The starting design is a 123-residue nanobody that sits with CDR2 against two helical stretches of its target and CDR3 along an adjoining loop. The target is a heavy-metal-associated domain-containing protein from Pseudomonadota, possibly just one domain of it. All structures and binding effects described here are predicted by computation, not measured.

Target: MERHISDFLVHLDESLPPEDQCKLEDYVRQQPCVVGAGISVDNPHLMVIAYDSACGPAKDILYSIRDEGFRAEAIGF

Starting nanobody: QVQLVESGGGLVQAGGSLRLSCAASGRTFSISAMGWFRQAPGKERESVAAIFRNSGVTHYADSVKGRFTISRDNSKNTVYLQMNSLKPEDTAVYYCAARLKGRPFDFDSFDYWGQGTQVTVSS

Backbone model:
């Protein structure tokens, strides 16, 4: 099965301090099909997520963030 | 169904410290966050601190930031509230609370509640 690496942006209503940003990034990296996740240094409300779109849809990753309790929405999909 | 049992309350002088514990039992895998609320006599119950079960992200009321620390031990299904630099204004009944999965987090709204533990801070 061929890998297709894509990315998408997630907007978080919450403004997280650096320690919690790291915790959220680690949580997202542990989700299926995710190859990378990072919260913008310049805008801590924005997270870039890189994933294998052949593995699973971006929506599943978004919903795992919401299931944890974050008020999150995808931007650019 | 989730049961919550608080412990660690008591009487302490201003400037002192206390550590509250809350053990969860039952269907604990259904919990997405745990937290602490407090209610002083004649006042409305207010949110104090919360921690997300899986990520460990925390939330604090402005009145306790820098003084209180919430933490978790998922192997024991337990959350802790370390309260430092206590003030008479912190005197209240402290309630442990838990939030079920599947809802957006709301710092002021939780699904299950403990019986509460009294914290009294004297001058």
């Amino acid at each position: 099965m061929e890998r297709h690496i894509s990315d998408f942006l997630v907007h978080l209503d919450e403004s997280l301090p650096p320690e919690d940003q790291c915790k959220l990034e680690d949580y997202v990296r542990q989700q299926p099909c995710v190859v990378g996740a990072g919260i913008s240094v310049d805008n801590p409300h924005l997270m870039v997520i890189a994933y294998d779109s052949a593995c699973g849809p971006a929506k599943d990753i978004l919903y795992s963030i919401r299931d944890e309790g974050f008020r999150a929405e995808a931007i650019g999909f | 169904q989730v049961q919550l049992v608080e412990s660690g309350g008591g009487l302490v002088q201003a400037g002192g410290s206390l550590r509250l514990s809350c053990a969860a039992s039952g269907r604990t895998f259904s919990i997405s966050a745990m937290g602490w609320f407090r209610q002083a006599p004649g006042k409305e119950r207010e949110s104090v601190a919360a921690i997300f079960r899986n990520s460990g992200v925390t939330h604090y009321a402005d009145s306790v930031k820098g003084r209180f620390t919430i933490s978790r031990d998922n192997s024991k299904n337990t959350v802790y509230l370390q309260m430092n630099s206590l003030k008479p204004e912190d005197t209240a009944v402290y309630y442990c609370a838990a939030r079920l999965k599947g809802r957006p987090f709301d710092f002021d709204s939780f699904d299950y509640w403990g019986q509460g533990t009294q914290v009294t801070v004297s001058s």

Numbering runs sequentially along each chain, with no antibody scheme. In CDR2, Phe52, Asn54 and Ser55 gather around the target's Glu68, while Gly56 and Val57 reach its Lys23, Asp20 and Phe70. In CDR3, Pro104 and Phe105 meet the target's Gly69 and Arg71. Mutations are always in the nanobody, and each design is compared with the template, meaning the best design so far.

## Design 1: F52I/S55K

Phe52 packs against the target's Glu68 and Phe70, while Ser55 touches Tyr27 and hydrogen-bonds to Glu68. With both replaced, the modelled interface deteriorates, and no reliable pose emerges. Lysine might seem a natural partner for glutamate, but it may be too long to replace serine's close hydrogen bond. The loss of the ring at 52 could also be responsible.

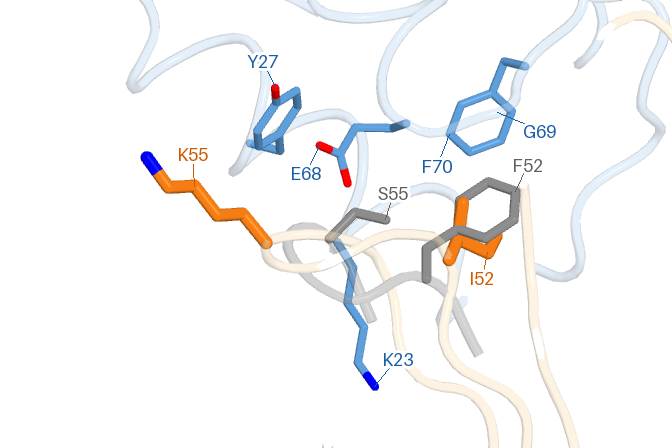
F52I/S55K near the target's Tyr27, Glu68 and Phe70, with old side chains gray, new ones orange and target residues blue. Here and below, any dashes link polar atoms that lie close in one sampled model; the text goes by what most predictions agree on, which may be fewer bonds.

## Design 2: S55Q

This time only Ser55 changes, giving up the hydroxyl beside the target's Glu68. The modelled interface gets worse, with no dependable placement of the nanobody. Glutamine can donate hydrogen bonds too, so its extra length is the likelier problem.

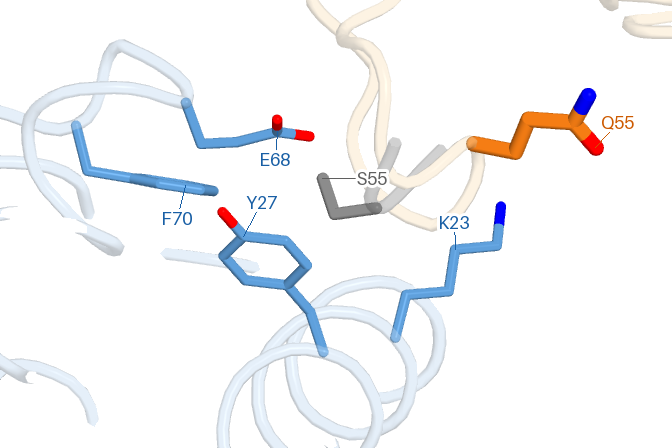
S55Q overlaid on the template's pose, near the target's Tyr27 and Glu68.

## Design 3: F52W/G56L

Phe52 rests on the target's Glu68 and Phe70, and the Gly56 backbone hydrogen-bonds to Lys23. Enlarging both makes the modelled interface deteriorate. The pose becomes uncertain, perhaps because CDR2 is crowded, though neither mutation can be singled out.

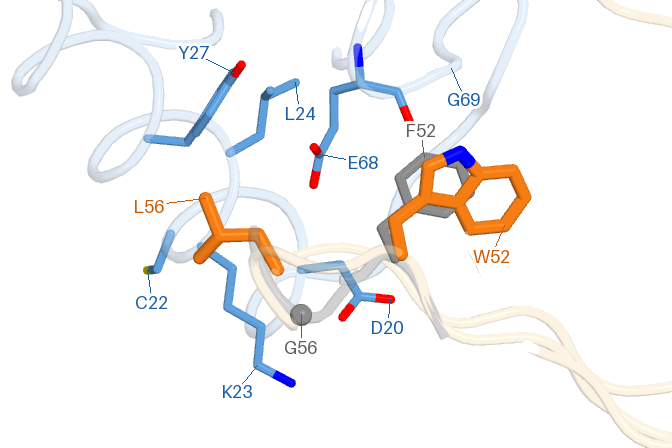
F52W/G56L overlaid on the template's pose, near the target's Lys23, Glu68 and Gly69.

## Design 4: N54R

Asn54 lies against the target's Tyr27 and hydrogen-bonds to Glu68 through both backbone and side chain. Arginine here gives a poorer modelled interface and no trustworthy pose. A complementary charge apparently does not make up for fitting a long side chain into this spot.

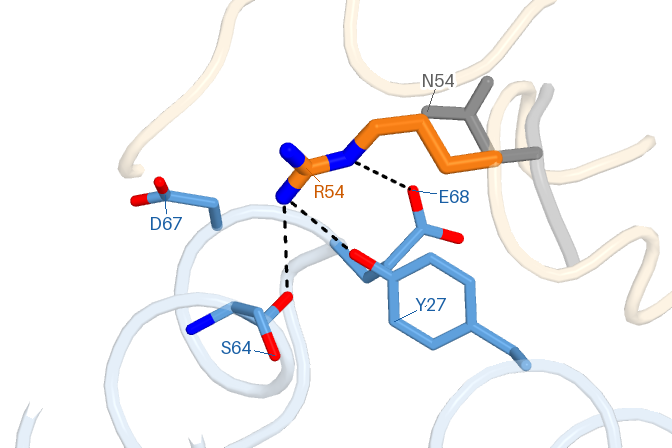
N54R beside the target's Tyr27, Asp67 and Glu68.

## Design 5: D106E

Asp106 in CDR3 only grazes the target's Arg71. The mutation keeps the charge and adds a methylene, and the modelled interface deteriorates. No convincing pose remains, which so marginal a contact does not explain.

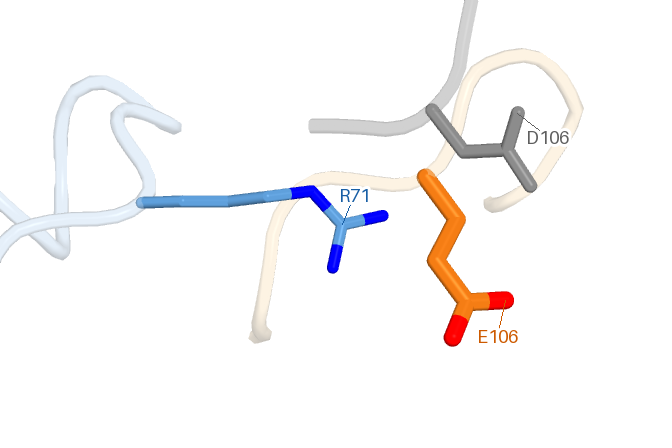
D106E near the target's Arg71.

## Design 6: T58H

Thr58, at the edge of CDR2, brushes the target's Asp20. The modelled interface suffers with histidine, and the nanobody has no settled position. Threonine's β-branching may help support the local strand, but the contacts offer no clear reason.

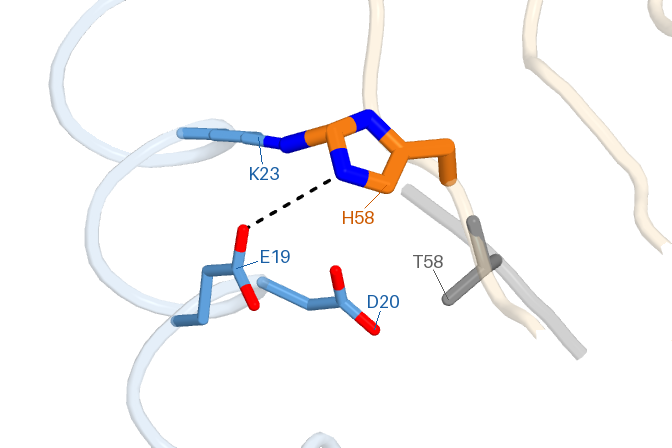
T58H near the target's Glu19, Asp20 and Lys23.

## Design 7: F105Q

Phe105 packs on the target's Gly69, and its backbone hydrogen-bonds to Gly69 and Arg71. Swapping it for glutamine worsens the modelled interface and leaves the pose in doubt. Glutamine has the same backbone groups, so the ring may be what holds them in place.

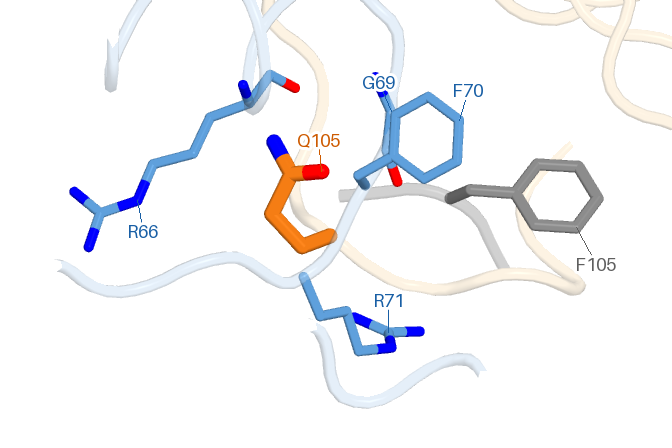
F105Q overlaid on the template's pose, near the target's Gly69, Phe70 and Arg71.

## Design 8: S55T

Ser55, which touches the target's Tyr27 and hydrogen-bonds to Glu68, gains a methyl group. The modelled interface improves greatly. Thr55 keeps serine's contacts and also packs against Leu24. The likely explanation is that the hydroxyl stays at the right distance from the carboxylate while the methyl covers nearby hydrophobic surface. This design becomes the template.

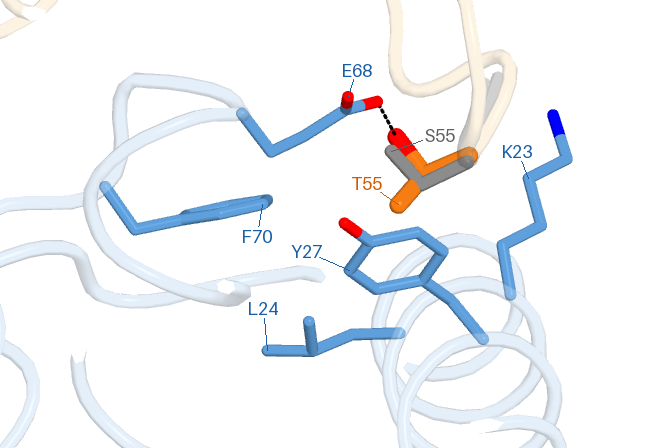
S55T among the target's Leu24, Tyr27 and Glu68.

## Design 9: S32T/R103M/F105L

Ser32 in CDR1 lightly touches the target's Asp67 and Glu68, Arg103 skims Gly69, and Phe105 packs and hydrogen-bonds along the Gly69 loop. Together these mutations make the modelled interface deteriorate sharply, without a credible pose. Losing the Phe105 ring is a suspect, given design 7, but the other mutations may contribute.

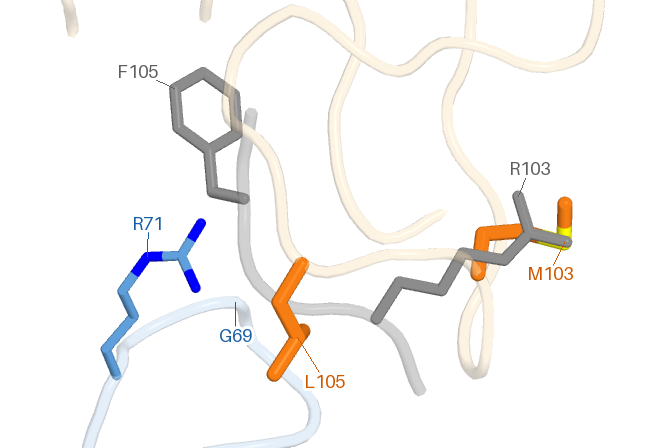
R103M and F105L overlaid on the template's pose, near the target's Gly69 and Arg71.

## Design 10: F52D/V57I/F105E

Phe52 and Val57 share the target's Phe70 and also touch Glu68 and Asp20 respectively, while Phe105 lies on Gly69. The modelled interface comes out far worse, and the nanobody cannot be placed with confidence. Trading aromatic rings for carboxylates near the target's acidic Asp67 and Glu68 plausibly costs packing and adds repulsion. V57I cannot be judged separately.

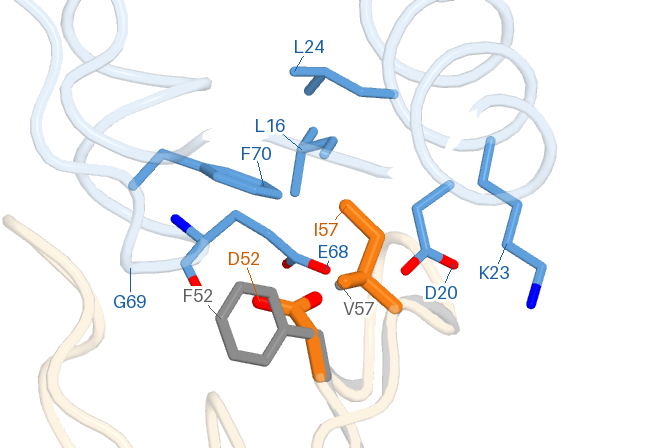
F52D and V57I overlaid on the template's pose, near the target's Asp20, Glu68 and Phe70.

## Design 11: N54G/V57I/D106E

Asn54 contacts the target's Tyr27 and Glu68, Val57 packs on Asp20 and Phe70, and Asp106 has no stable contact in this template. The modelled interface improves, and all three mutations are carried forward.

Gly54 retains the backbone hydrogen bond to Glu68, Ile57 adds packing on Lys23, and Glu106 stays clear of the target. Elsewhere, Ser32 hydrogen-bonds to the Asp67 backbone, Lys101 packs on Asp67, and Phe52 trades Phe70 for Gly69. The Gly56 bond to Lys23 and the Pro104 packing on Arg71 disappear. Glycine may let CDR2 settle while isoleucine fills more space, but the credit cannot be divided. D106E was unfavorable alone in design 5, so it may just be tolerated here.

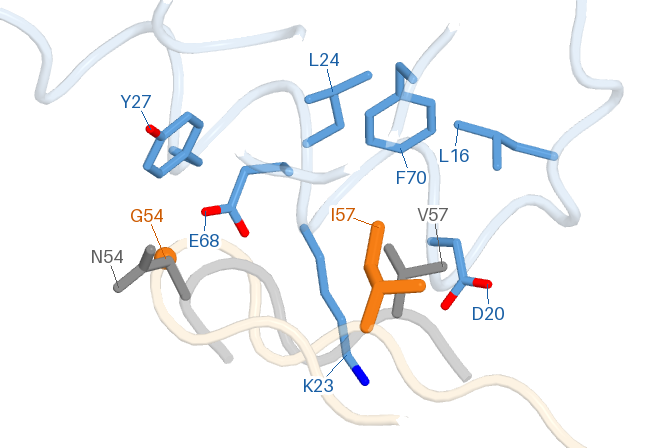
N54G and V57I near the target's Asp20, Lys23, Tyr27 and Glu68.

## Design 12: F107Y

Phe107 has no persistent contact with the target. Adding a hydroxyl leaves the modelled interface essentially unchanged, even though Tyr107 packs on the target's Arg71 and hydrogen-bonds to it. An exposed hydrogen bond may gain little over the water it replaces. The template keeps Phe107.

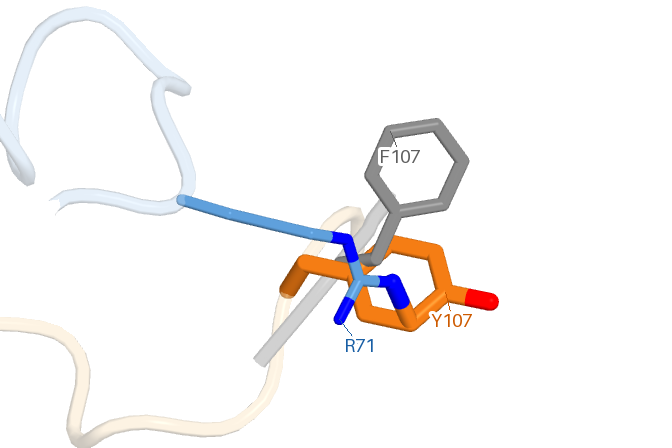
F107Y beside the target's Arg71.

## Design 13: G102K

Gly102 makes a backbone hydrogen bond to the target's Asp67. With lysine in its place the modelled interface improves, giving a new template. Lys102 itself hardly touches Asp67, but its neighbor Arg103 now forms a salt bridge with that residue and packs on the target's Tyr63. The benefit looks indirect, perhaps because replacing a flexible glycine reshapes CDR3.

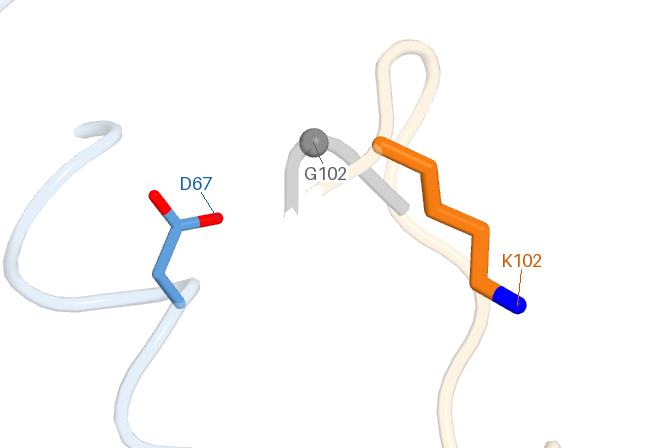
G102K near the target's Asp67.

## Design 14: F52Y/T55Y/G56K

Phe52 now packs on the target's Glu68 and Gly69, Thr55 bonds to Glu68 beside Leu24 and Tyr27, and Gly56 grazes Lys23 and Glu68. Enlarging all three brings a steep deterioration of the modelled interface, with no reliable pose. Tyrosine probably cannot put its hydroxyl where threonine does, and Lys56 may be repelled by the target's Lys23.

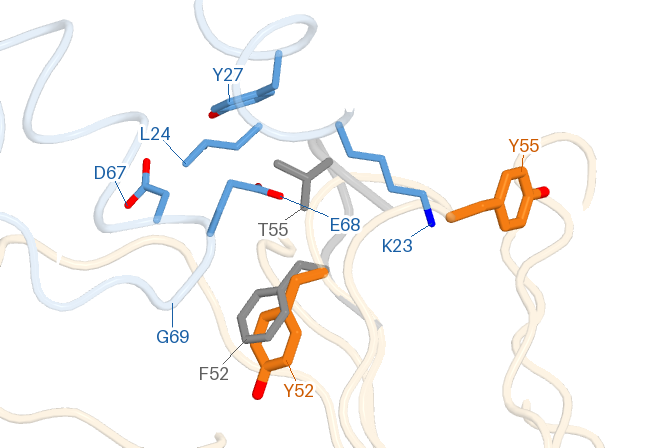
F52Y and T55Y overlaid on the template's pose, near the target's Leu24, Tyr27 and Glu68.

## Design 15: S32G/F105R/F107I

In the current template, Ser32 hydrogen-bonds to the backbone of the target's Asp67, Phe105 packs on Arg66, and Phe107 rests on Phe70 and Arg71. The modelled interface deteriorates. Gly32 only brushes Asp67 and Glu68, neither Arg105 nor Ile107 holds a contact, and the Arg103 salt bridge is lost. CDR3 seems to loosen without its rings, and Arg105 may be unwelcome near the target's arginines.

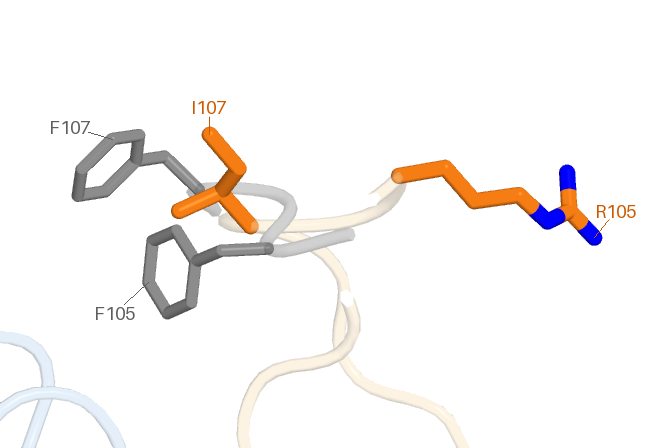
F105R and F107I with the template overlaid on the new pose, where no target residue is close enough to be drawn.

## Design 16: R103P

Arg103 packs on the target's Tyr63 and forms a salt bridge with Asp67. Proline makes the modelled interface worse. It has no lasting contact, and the nanobody's Arg99 also loses a hydrogen bond to the Asp67 backbone. Both the missing charge and proline's constraint on the loop could matter.

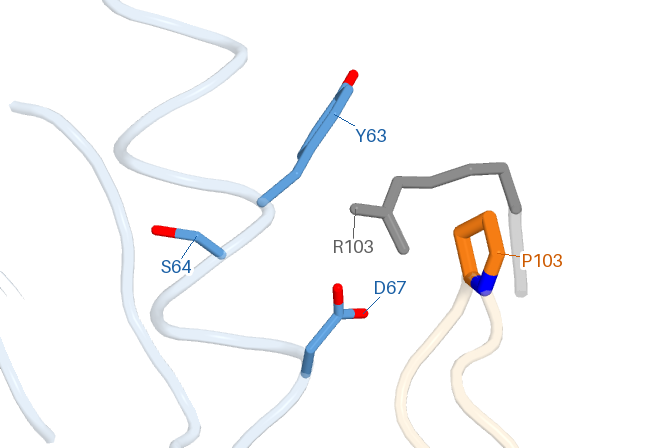
R103P near the target's Tyr63 and Asp67.

## Design 17: F52K/K102N

Phe52 lies against the target's Glu68 and Gly69, while Lys102 makes only glancing contact with Asp67. The modelled interface improves, and this pair enters the template.

The pose shifts, with Lys52 packing on Glu68 and hydrogen-bonding to its backbone, and Asn102 making no steady contact. Pro104 returns to Arg71, and Phe105 again packs on Gly69 and pairs with its backbone. In exchange, Ile57 leaves Phe70, Arg103 leaves Tyr63, and Arg99 loses its bond to Asp67. Lysine plausibly suits the site by combining an aliphatic stem with a donor at its tip, although neither mutation is tested alone.

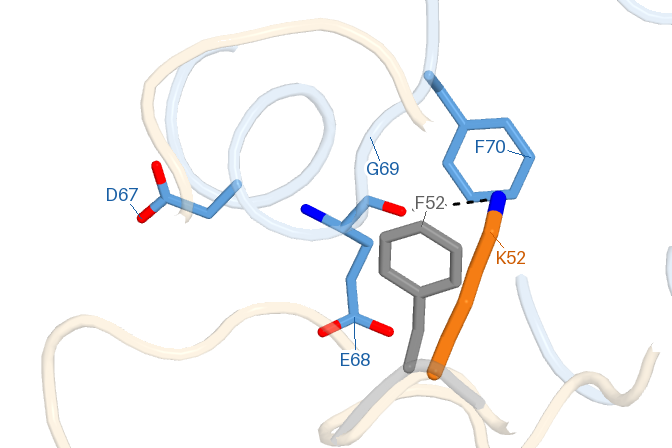
F52K beside the target's Asp67, Glu68, Gly69 and Phe70.

## Design 18: G54Y/F105W

Gly54 bonds through its backbone to the target's Glu68, and Phe105 packs and hydrogen-bonds with Gly69. The modelled interface deteriorates severely. Tyr54 keeps the backbone bond and adds packing on Tyr27 and Glu68, and Ile57 regains Phe70. Trp105, however, loses the Gly69 contacts and makes a backbone bond to Arg71 instead. The new packing may not compensate for displacing CDR3, though either larger side chain could be the cause.

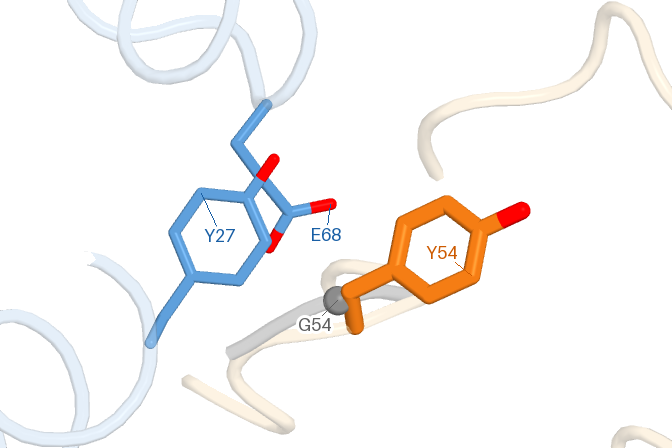
G54Y beside the target's Tyr27 and Glu68.

## Design 19: P104L

Pro104 packs against the target's Arg71. Leucine causes a large deterioration in the modelled interface and finds no stable contact of its own. Proline probably does more than supply hydrophobic surface, since its rigid backbone may position Phe105 against Gly69.

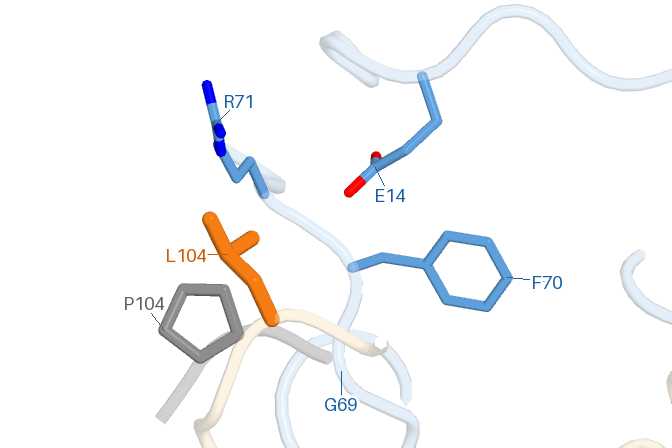
P104L near the target's Gly69, Phe70 and Arg71.

## The best design and what the target wants

The best overall is design 17, which carries F52K/N54G/S55T/V57I/G102N/D106E relative to the start. Its modelled interface is far better than the starting one and is predicted with confidence.

Final nanobody: QVQLVESGGGLVQAGGSLRLSCAASGRTFSISAMGWFRQAPGKERESVAAIKRGTGITHYADSVKGRFTISRDNSKNTVYLQMNSLKPEDTAVYYCAARLKNRPFEFDSFDYWGQGTQVTVSS

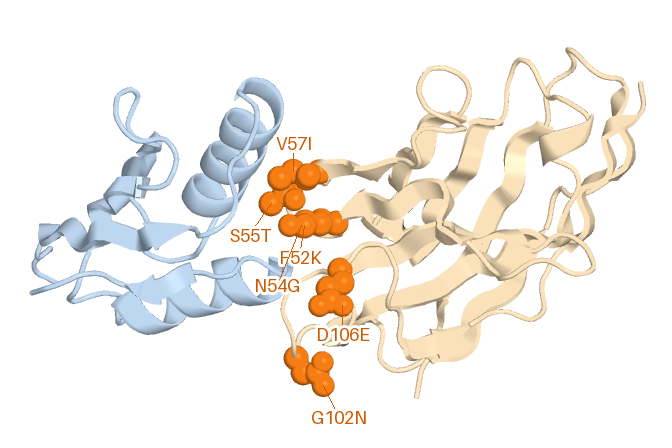
The whole final complex, with the target pale blue, the nanobody pale orange and side chains that differ from the start shown as orange spheres.

The predictions favor a compact CDR2 built around the target's Glu68. The clearest preference is threonine at nanobody position 55, short enough to hydrogen-bond to Glu68 while packing on Leu24 and Tyr27. Lys52 and the Gly54 backbone also bond to Glu68, and hydrophobic Ile57 covers Asp20 and Lys23, though these residues succeed only as parts of combinations.

In CDR3, the predictions favor rigid Pro104 against the target's Arg71, followed by Phe105 lying on Gly69 and pairing with its backbone. They also favor basic side chains within reach of Asp67, with Lys101 supplying a salt bridge in the final design and Arg103 worth keeping. Position 102 appears to act indirectly, and an extra hydrogen bond from 107 brings no predicted gain.

What to avoid, on these predictions, is long or bulky side chains at 54 and 55, even when their charge complements Glu68, and replacing Pro104 or Phe105. Bulk at 56 and an acid at 52 also look unfavorable, although the evidence for both comes only from designs with several mutations.